# Mutating a minibinder against a plasmid stabilization protein

The target was a plasmid stabilization protein from unclassified Bacteroidota.

Target sequence: MAKQLTVRWTEQALDSFEDMALQLIENWNYKIAQDFDNDVQELIERLENNAKLCPPSKVKKLRKCVFHKNASLIYRVKSSTIELITFIDNRSNHHF

Starting binder sequence: MSEEEEKKIVIKRIEELLSDFKDSEEIKELKKKLIYLIEKSNRTEAEAVADLIIVKKEALRGESEEIKIRRMARLLERLIEILERFNQ

Here is the predicted structure of the unmutated complex.
């Protein structure tokens, strides 16, 4: 039986996710935004079953999942919690 | 199942997702507007809306009722603005 951790969305993670999803709707279409959301939900499910799924980022204690051609998730693992920190656009200049 | 039947299921799901906010007149009015616009849209649009509401509810778990209402209302307002643009 797989053990699952609780996922917690920080305000920044929620805001960045919503901004990306809504930008996809506005600039492209709902199908593209739906596919992005499905990718995020699948990633979260995988993280719940394997918190160290993605490698450490350049910032200590943070991990980076490159899960979509245009997006990555920054998260950290706390005792029984996976804390989603922010989604980032792979095409922008980030320090993660 | 036809696309129209699937959309009705999604609309019902959206109503269920927002039922936790029955005491908010603001959410009640936003829900009514949103569903009216979704009825004029396709299934994919309805599903994307439902998915975003689900994520918002999960992210708000543990927040005060006032914060939940304020943040959900903001999401619904943004979705309504988007749907209105596409229905023109």
């Amino acid at each position: 039986m797989a053990k699952q951790l609780t996922v917690r969305w920080t305000e920044q993670a929620l805001d960045s996710f919503e901004d990306m999803a809504l930008q996809l709707i506005e600039n492209w279409n709902y199908k593209i935004a739906q596919d992005f959301d499905n990718d995020v939900q699948e990633l979260i499910e995988r993280l719940e079953n394997n918190a160290k799924l993605c490698p450490p980022s350049k910032v200590k204690k943070l991990r980076k999942c490159v899960f979509h051609k245009n997006a990555s998730l920054i998260y950290r693992v706390k005792s029984s919690t996976i804390e989603l920190i922010t989604f980032i656009d792979n095409r922008s200049n980030h320090h993660f | 199942m036809s696309e129209e039947e699937e959309k009705k299921i999604v609309i019902k799901r959206i109503e269920e997702l927002l039922s936790d906010f029955k005491d908010s007149e603001e959410i009640k009015e936003l829900k009514k507007k949103l569903i009216y616009l979704i009825e004029k849209s396709n299934r994919t649009e309805a599903e994307a809306v439902a998915d975003l509401i689900i994520v918002k509810k999960e992210a708000l778990r543990g927040e005060s009722e006032e914060i939940k209402i304020r943040r959900m209302a903001r999401l619904l307002e943004r979705l309504i603005e988007i749907l209105e643009r596409f229905n023109q």

All structures and binding outcomes described here were computed, and none was measured in an experiment.

## Candidate 1: R61V

Binder Arg61 sat in a loop and had no lasting contact with the target. Replacing it with valine was predicted to impair binding. The model could not place the mutant reliably. Contacts did not explain the loss, though a β-branched residue may have suited the loop's shape poorly.

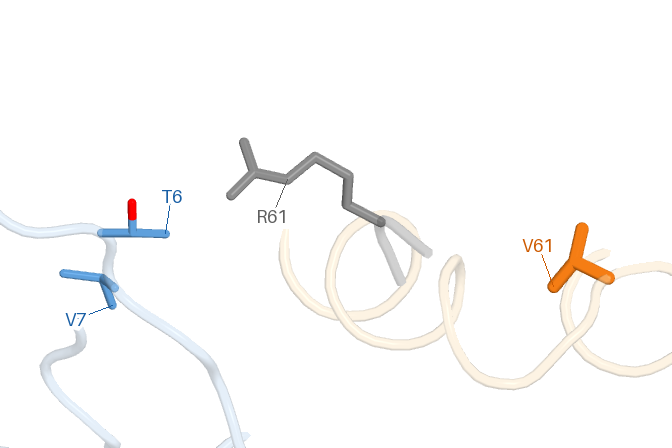
R61V overlaid on the earlier pose, with the old side chain in gray, the new one in orange, and target Thr6 and Val7 in blue. Here and below, any dashes link polar atoms that lie close in one sampled model; the discussion ignores those that don't recur across predictions.

## Candidate 2: R78W

Arg78, on binder helix 4, formed a salt bridge with target Asp19 and lay against target Leu22. With tryptophan there, the design was less likely to bind, by the model. No dependable complex emerged. Arginine offers both an aliphatic stem and a charged tip, and an indole probably could not make up for the lost pairing with the acid.

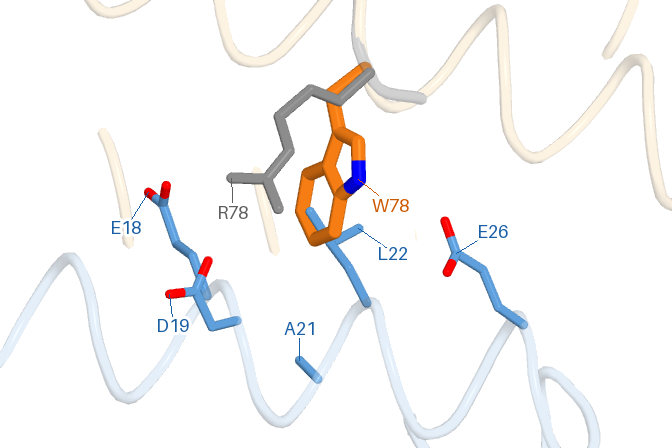
R78W superimposed on the earlier pose, near target Glu18, Asp19, Leu22 and Glu26.

## Candidate 3: L79F

This mutation put phenylalanine in place of Leu79, a helix 4 residue that touched target Leu22. It was predicted to impair binding, and the binder's position became uncertain. The rigid ring may have been too bulky for a close fit between leucines.

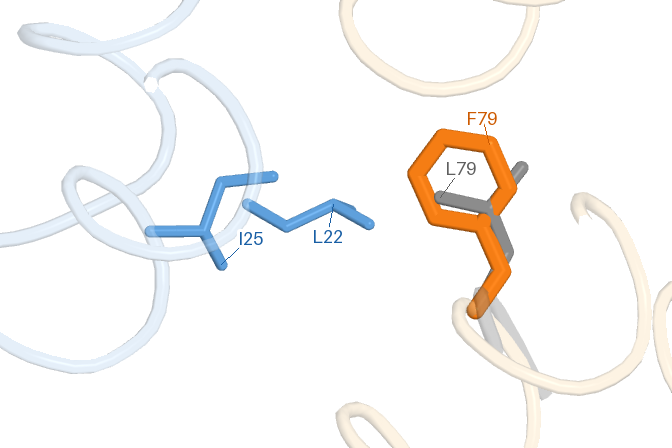
L79F beside target Leu22 and Ile25.

## Candidate 4: E47L

On binder helix 3, Glu47 made a hydrogen bond to target Gln34. The model rated the leucine variant less likely to bind and found no convincing arrangement for it. Leucine's side chain cannot form hydrogen bonds, so the loss of the polar contact was a plausible cause.

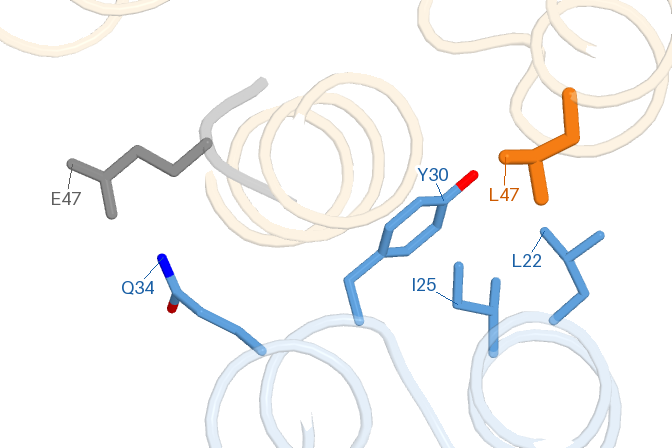
E47L overlaid on the earlier pose, with target Leu22, Ile25, Tyr30 and Gln34.

## Candidate 5: I67E

Ile67 belonged to binder helix 4 and did not consistently reach the target. A glutamate in its place was predicted to impair binding. The resulting complex was too uncertain to interpret, and no lost target contact could account for the result.

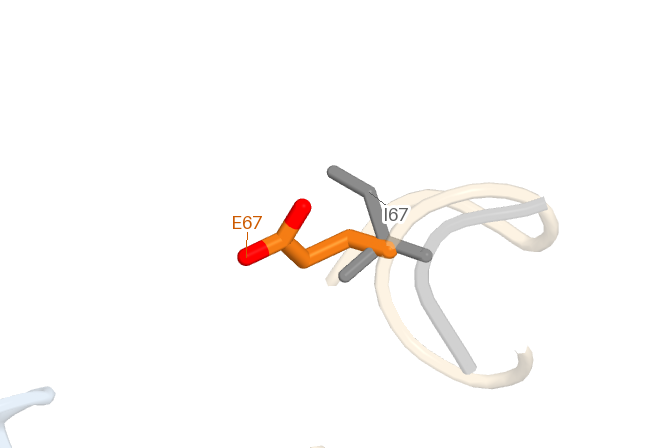
I67E, with no target residue near enough to be drawn.

## Candidate 6: A59W

The methyl group of Ala59, on binder helix 3, rested against target Trp9 and Leu14. Enlarging it to tryptophan left the design less likely to bind, by the model. The mutant had no well-defined placement, which suggested that there was too little room for an indole against these residues.

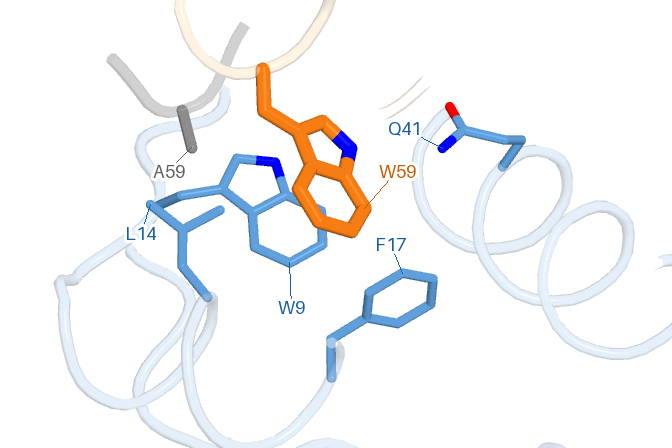
A59W among target Trp9, Leu14, Phe17 and Gln41.

## Candidate 7: A59G

Here the same alanine became glycine, removing the methyl that met target Trp9 and Leu14. The mutation was predicted to improve binding greatly, and this candidate replaced the starting design as the template for further mutations.

Gly59 only grazed those target residues, but binder Leu60 now lay against target Leu14, and binder Asp51 gained a hydrogen bond to target Gln34. Glycine usually costs a helix some stability. Here, removing the side chain probably let helix 3 settle more snugly, with gains at other positions outweighing that cost.

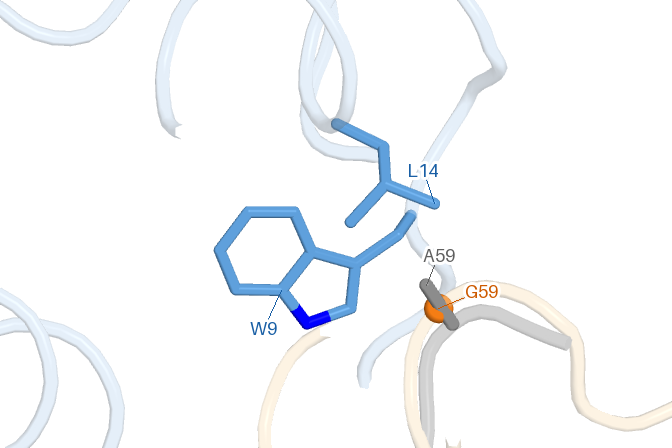
A59G facing target Trp9 and Leu14.

## Candidate 8: F86H

In the new template, Phe86 on helix 4 touched target Ile25. Histidine at this position made the design more likely to bind, by the model, and F86H joined A59G in the template.

His86 leaned on target Tyr30 and also formed a hydrogen bond with it. The likely advantage was that imidazole kept a flat ring for packing while adding nitrogens that could pair with a polar aromatic neighbor.

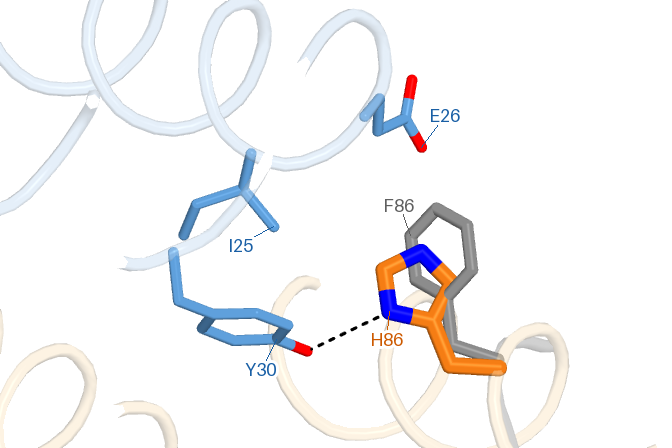
F86H with target Ile25, Glu26 and Tyr30.

## Candidate 9: E45F

Glu45 of binder helix 3 lay alongside target Tyr30. Exchanging it for phenylalanine was predicted to impair binding.

The new ring touched target Ile25 and Tyr30, and binder Ala48 also reached Ile25. However, binder Ala48 and Leu83 both lost target Tyr30, and binder Leu60 lost target Leu14. The ring seemed to have made its own contacts at the expense of the existing fit.

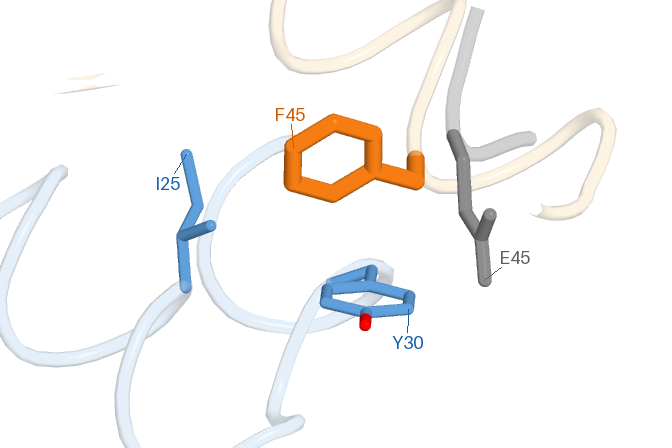
E45F next to target Ile25 and Tyr30.

## Candidate 10: L52Y

Leu52, on binder helix 3, was seated against target Phe17. By the model, the tyrosine variant was far less likely to bind.

The binder adopted a different pose, in which Tyr52 touched target Ile25, Trp28, Tyr30 and Ala33 and made hydrogen bonds to the backbone of target Asn29 and Tyr30. The larger, hydroxyl-bearing ring probably did not fit the original hydrophobic site, and its contacts in the new location were no substitute.

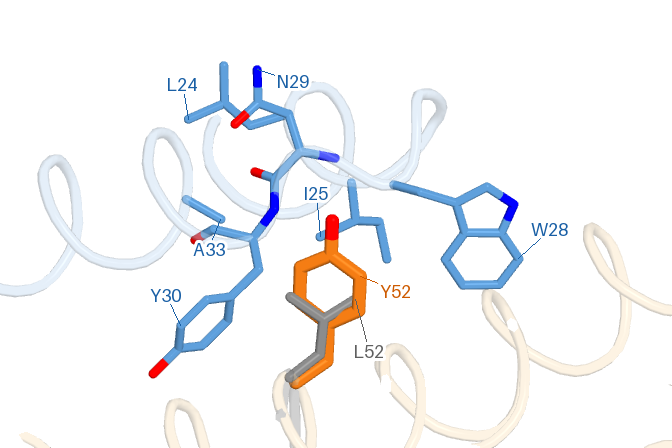
L52Y with the earlier binder overlaid on the new pose, near target Ile25, Trp28, Asn29, Tyr30 and Ala33.

## Candidate 11: L75F

Phenylalanine replaced Leu75, which rested on target Glu18 from binder helix 4. This was predicted to impair binding severely.

Phe75 contacted target Leu22 as well as Glu18. Farther along, binder His86 traded its hydrogen bond with target Tyr30 for one to the backbone of target Ile25. Binder Thr44 and Ile82 also lost target Tyr30 and Glu26, respectively. Added bulk may have shifted the binder enough to disturb distant contacts.

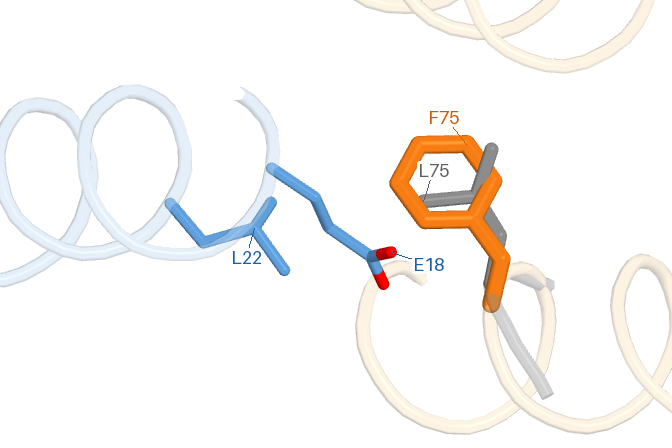
L75F beside target Glu18 and Leu22.

## Candidate 12: I82Y

Ile82 on binder helix 4 spanned target Leu22 and Glu26. With tyrosine substituted, the design became much less likely to bind, by the model. No trustworthy pose was obtained. A long aromatic side chain was presumably hard to accommodate where compact isoleucine had fitted.

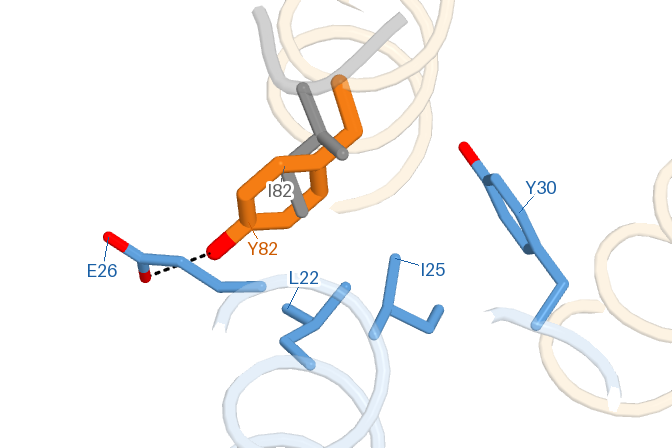
I82Y with target Leu22, Ile25, Glu26 and Tyr30.

## Candidate 13: L75N

Binder Leu75, the neighbor of target Glu18, was changed to asparagine. The mutation was predicted to impair binding sharply, and the model failed to settle on a complex. Asparagine holds its polar amide close to the backbone and is a poor helix former, so it may have weakened both the local packing and helix 4 itself.

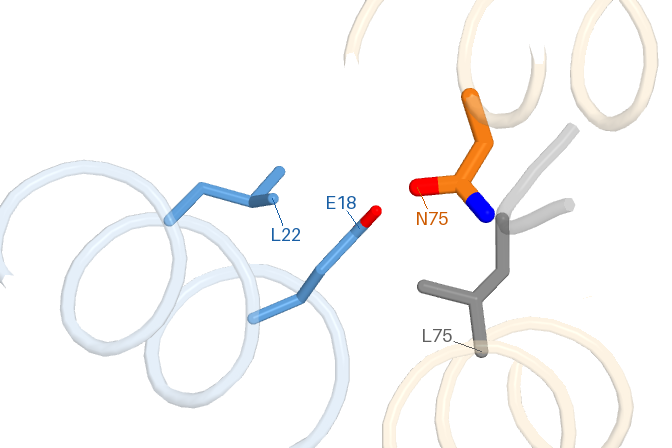
L75N near target Glu18 and Leu22.

## Candidate 14: G59Y

Gly59 of the template made only glancing contact with target Trp9 and Leu14. Tyrosine there left the design far less likely to bind, by the model.

Tyr59 reached target Trp9, Glu11 and Leu14, while binder Leu60 lost its hold on Leu14. The ring probably acted as a wedge, undoing the seating of helix 3 that glycine had allowed.

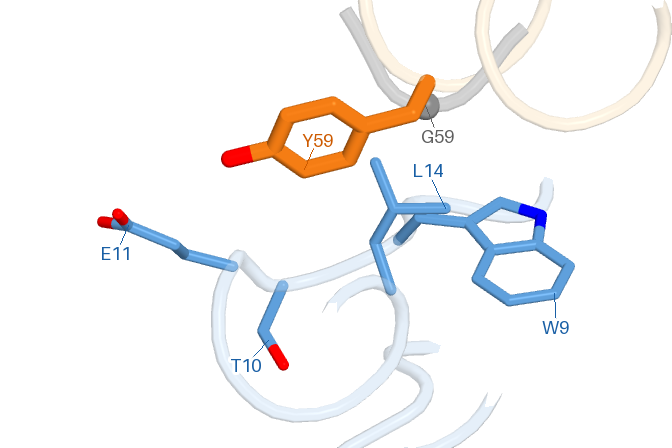
G59Y against target Trp9, Thr10, Glu11 and Leu14.

## Candidate 15: L60K

Leu60, on binder helix 3, made a hydrophobic contact with target Leu14. Its mutation to lysine was predicted to impair binding greatly.

Lys60 merely brushed target Trp9. Binder Glu58 picked up a contact with that tryptophan, but binder Lys56 came away from target Leu14. A charged residue was likely a poor cover for this nonpolar patch.

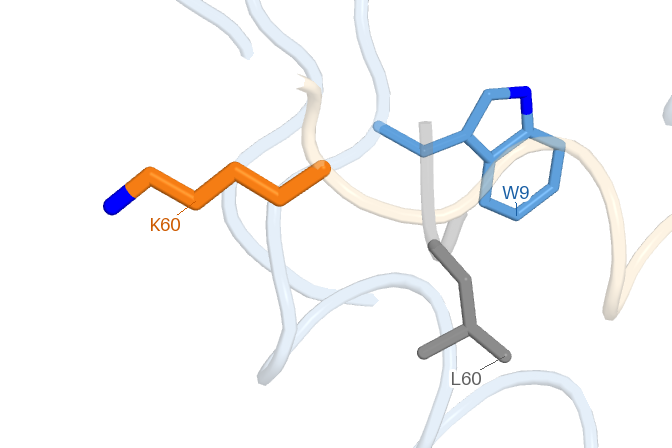
L60K and target Trp9, with the earlier binder superimposed on the new pose.

## Candidate 16: G59V

Valine was placed at binder position 59, where glycine had skimmed target Trp9 and Leu14. The model judged this candidate less likely to bind than the template.

Val59 packed against both residues, and binder Leu60 again lost target Leu14. Together with the alanine, tryptophan and tyrosine results, this suggested that even a small side chain here got in the way of a better fit.

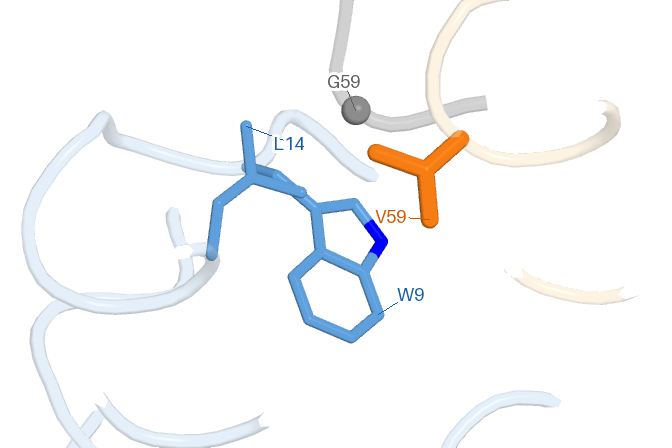
G59V opposite target Trp9 and Leu14.

## Candidate 17: R85Q

Arg85, on binder helix 4, was paired with target Glu26 in a salt bridge. Glutamine in its place was predicted to impair binding. Gln85 had no persistent contact with the target, probably because it lacked both the charge and the reach to engage the glutamate.

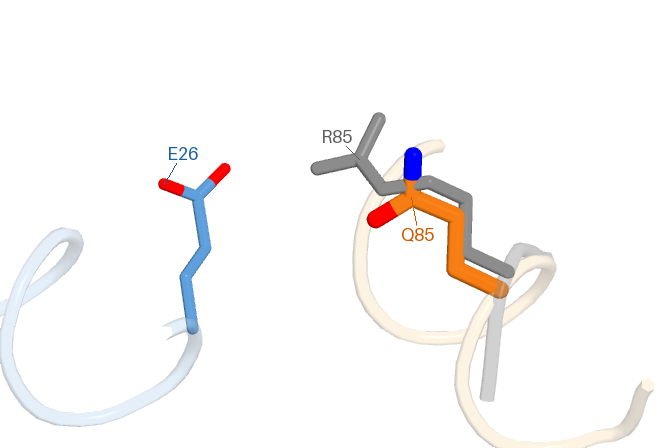
R85Q with target Glu26.

## Candidate 18: E63Y

Glu63 lay in the binder loop between helices 3 and 4, without a stable target contact. The tyrosine variant was more likely to bind, by the model, and E63Y was carried into the template alongside A59G and F86H.

Tyr63 made a hydrogen bond to the backbone of target Trp9 and rested on target Glu11. Binder Arg78 gained packing with target Glu18, although binder Lys56 lost target Leu14. The tyrosine appeared to extend the interface into the loop, and removing a negative charge near target Glu11 may also have helped.

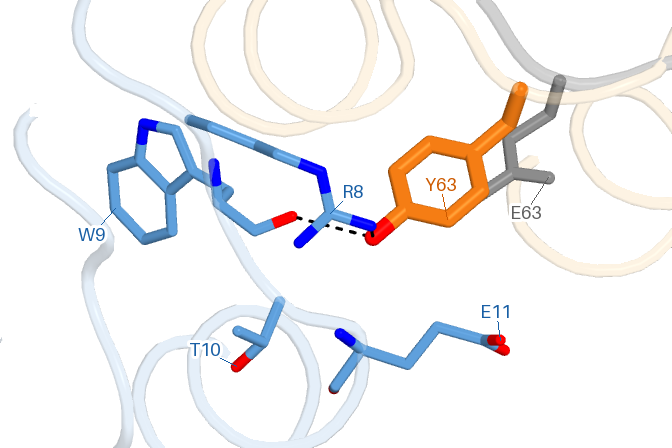
E63Y alongside target Arg8, Trp9, Thr10 and Glu11.

## Candidate 19: L75Q

Binder Leu75, still lying against target Glu18, was mutated to glutamine. Predicted binding was essentially unchanged, and the template kept its leucine.

Gln75 preserved the packing on target Glu18 and added a hydrogen bond to it, whose benefit may have been offset by the cost of removing water from the polar groups. Being slimmer than phenylalanine, and longer and better suited to a helix than asparagine, could explain why glutamine was tolerated.

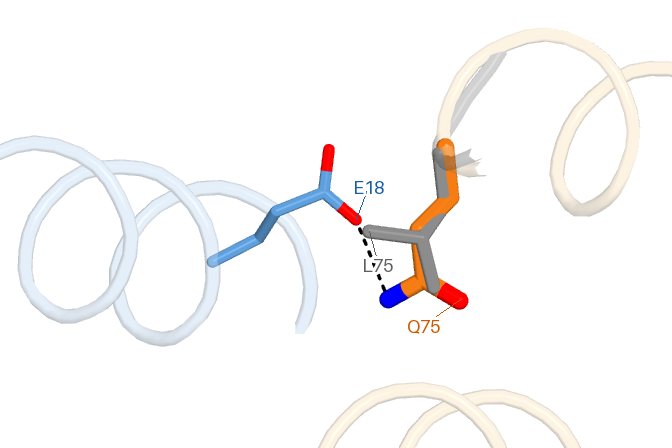
L75Q next to target Glu18.

## The final design

The best design was candidate 18, which carried A59G, F86H and E63Y. By the model, it was far more likely to bind than the starting design, and its interface was predicted with confidence.

Final binder sequence: MSEEEEKKIVIKRIEELLSDFKDSEEIKELKKKLIYLIEKSNRTEAEAVADLIIVKKEGLRGYSEEIKIRRMARLLERLIEILERHNQ

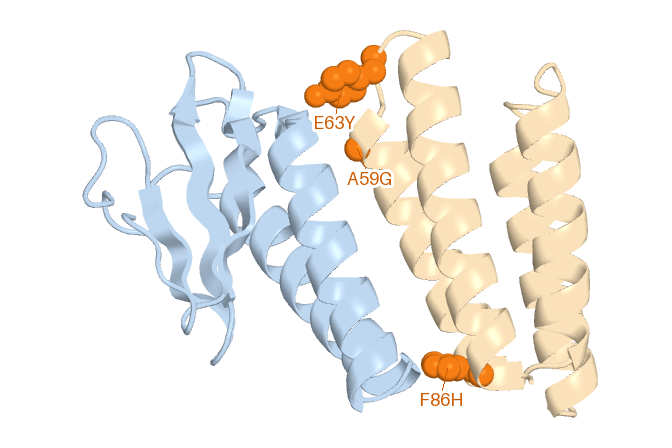
The whole final complex, with the target in pale blue, the binder in pale orange and the side chains that differ from the start as orange spheres.

## What the predictions favored

The predictions favored a binder that covered the target's hydrophobic surface with compact aliphatic side chains. On helix 3, Leu52 met target Phe17, Ala21 and Leu22, Val55 met target Trp9, Phe17 and Gln41, and Leu60 covered target Leu14. From helix 4, Leu79 and Ile82 converged on target Leu22. Binder position 59 did best as glycine, apparently because it left room for its neighbors to engage.

Positive charges matched the target's acidic residues. Binder Lys56 paired with target Glu18, binder Arg71 with target Glu11 and Asp15, binder Arg78 with target Glu18 and Asp19, and binder Arg85 with target Glu26. Of these, only Arg78 and Arg85 were mutated, and the model preferred arginine in both cases.

At the ends of the interface, rings able to form hydrogen bonds were favored: binder Tyr63 at the backbone of target Trp9, and binder His86 at target Tyr30, which was also flanked by binder Glu45, Ala48 and Leu83. Binder Asp51 supplied a further hydrogen bond, to target Gln34. Binder position 75 accepted leucine or glutamine, but neither phenylalanine nor asparagine.

The predictions argued against bulky aromatics at binder positions 45, 52, 79 and 82, every side chain tried at 59, lysine at 60 and leucine at 47. They also favored keeping binder Arg61 and Ile67 over the replacements tried, although neither steadily touched the target. Extra contacts at a mutated residue were a poor guide on their own, and the model tended to reward them only when the surrounding fit largely survived.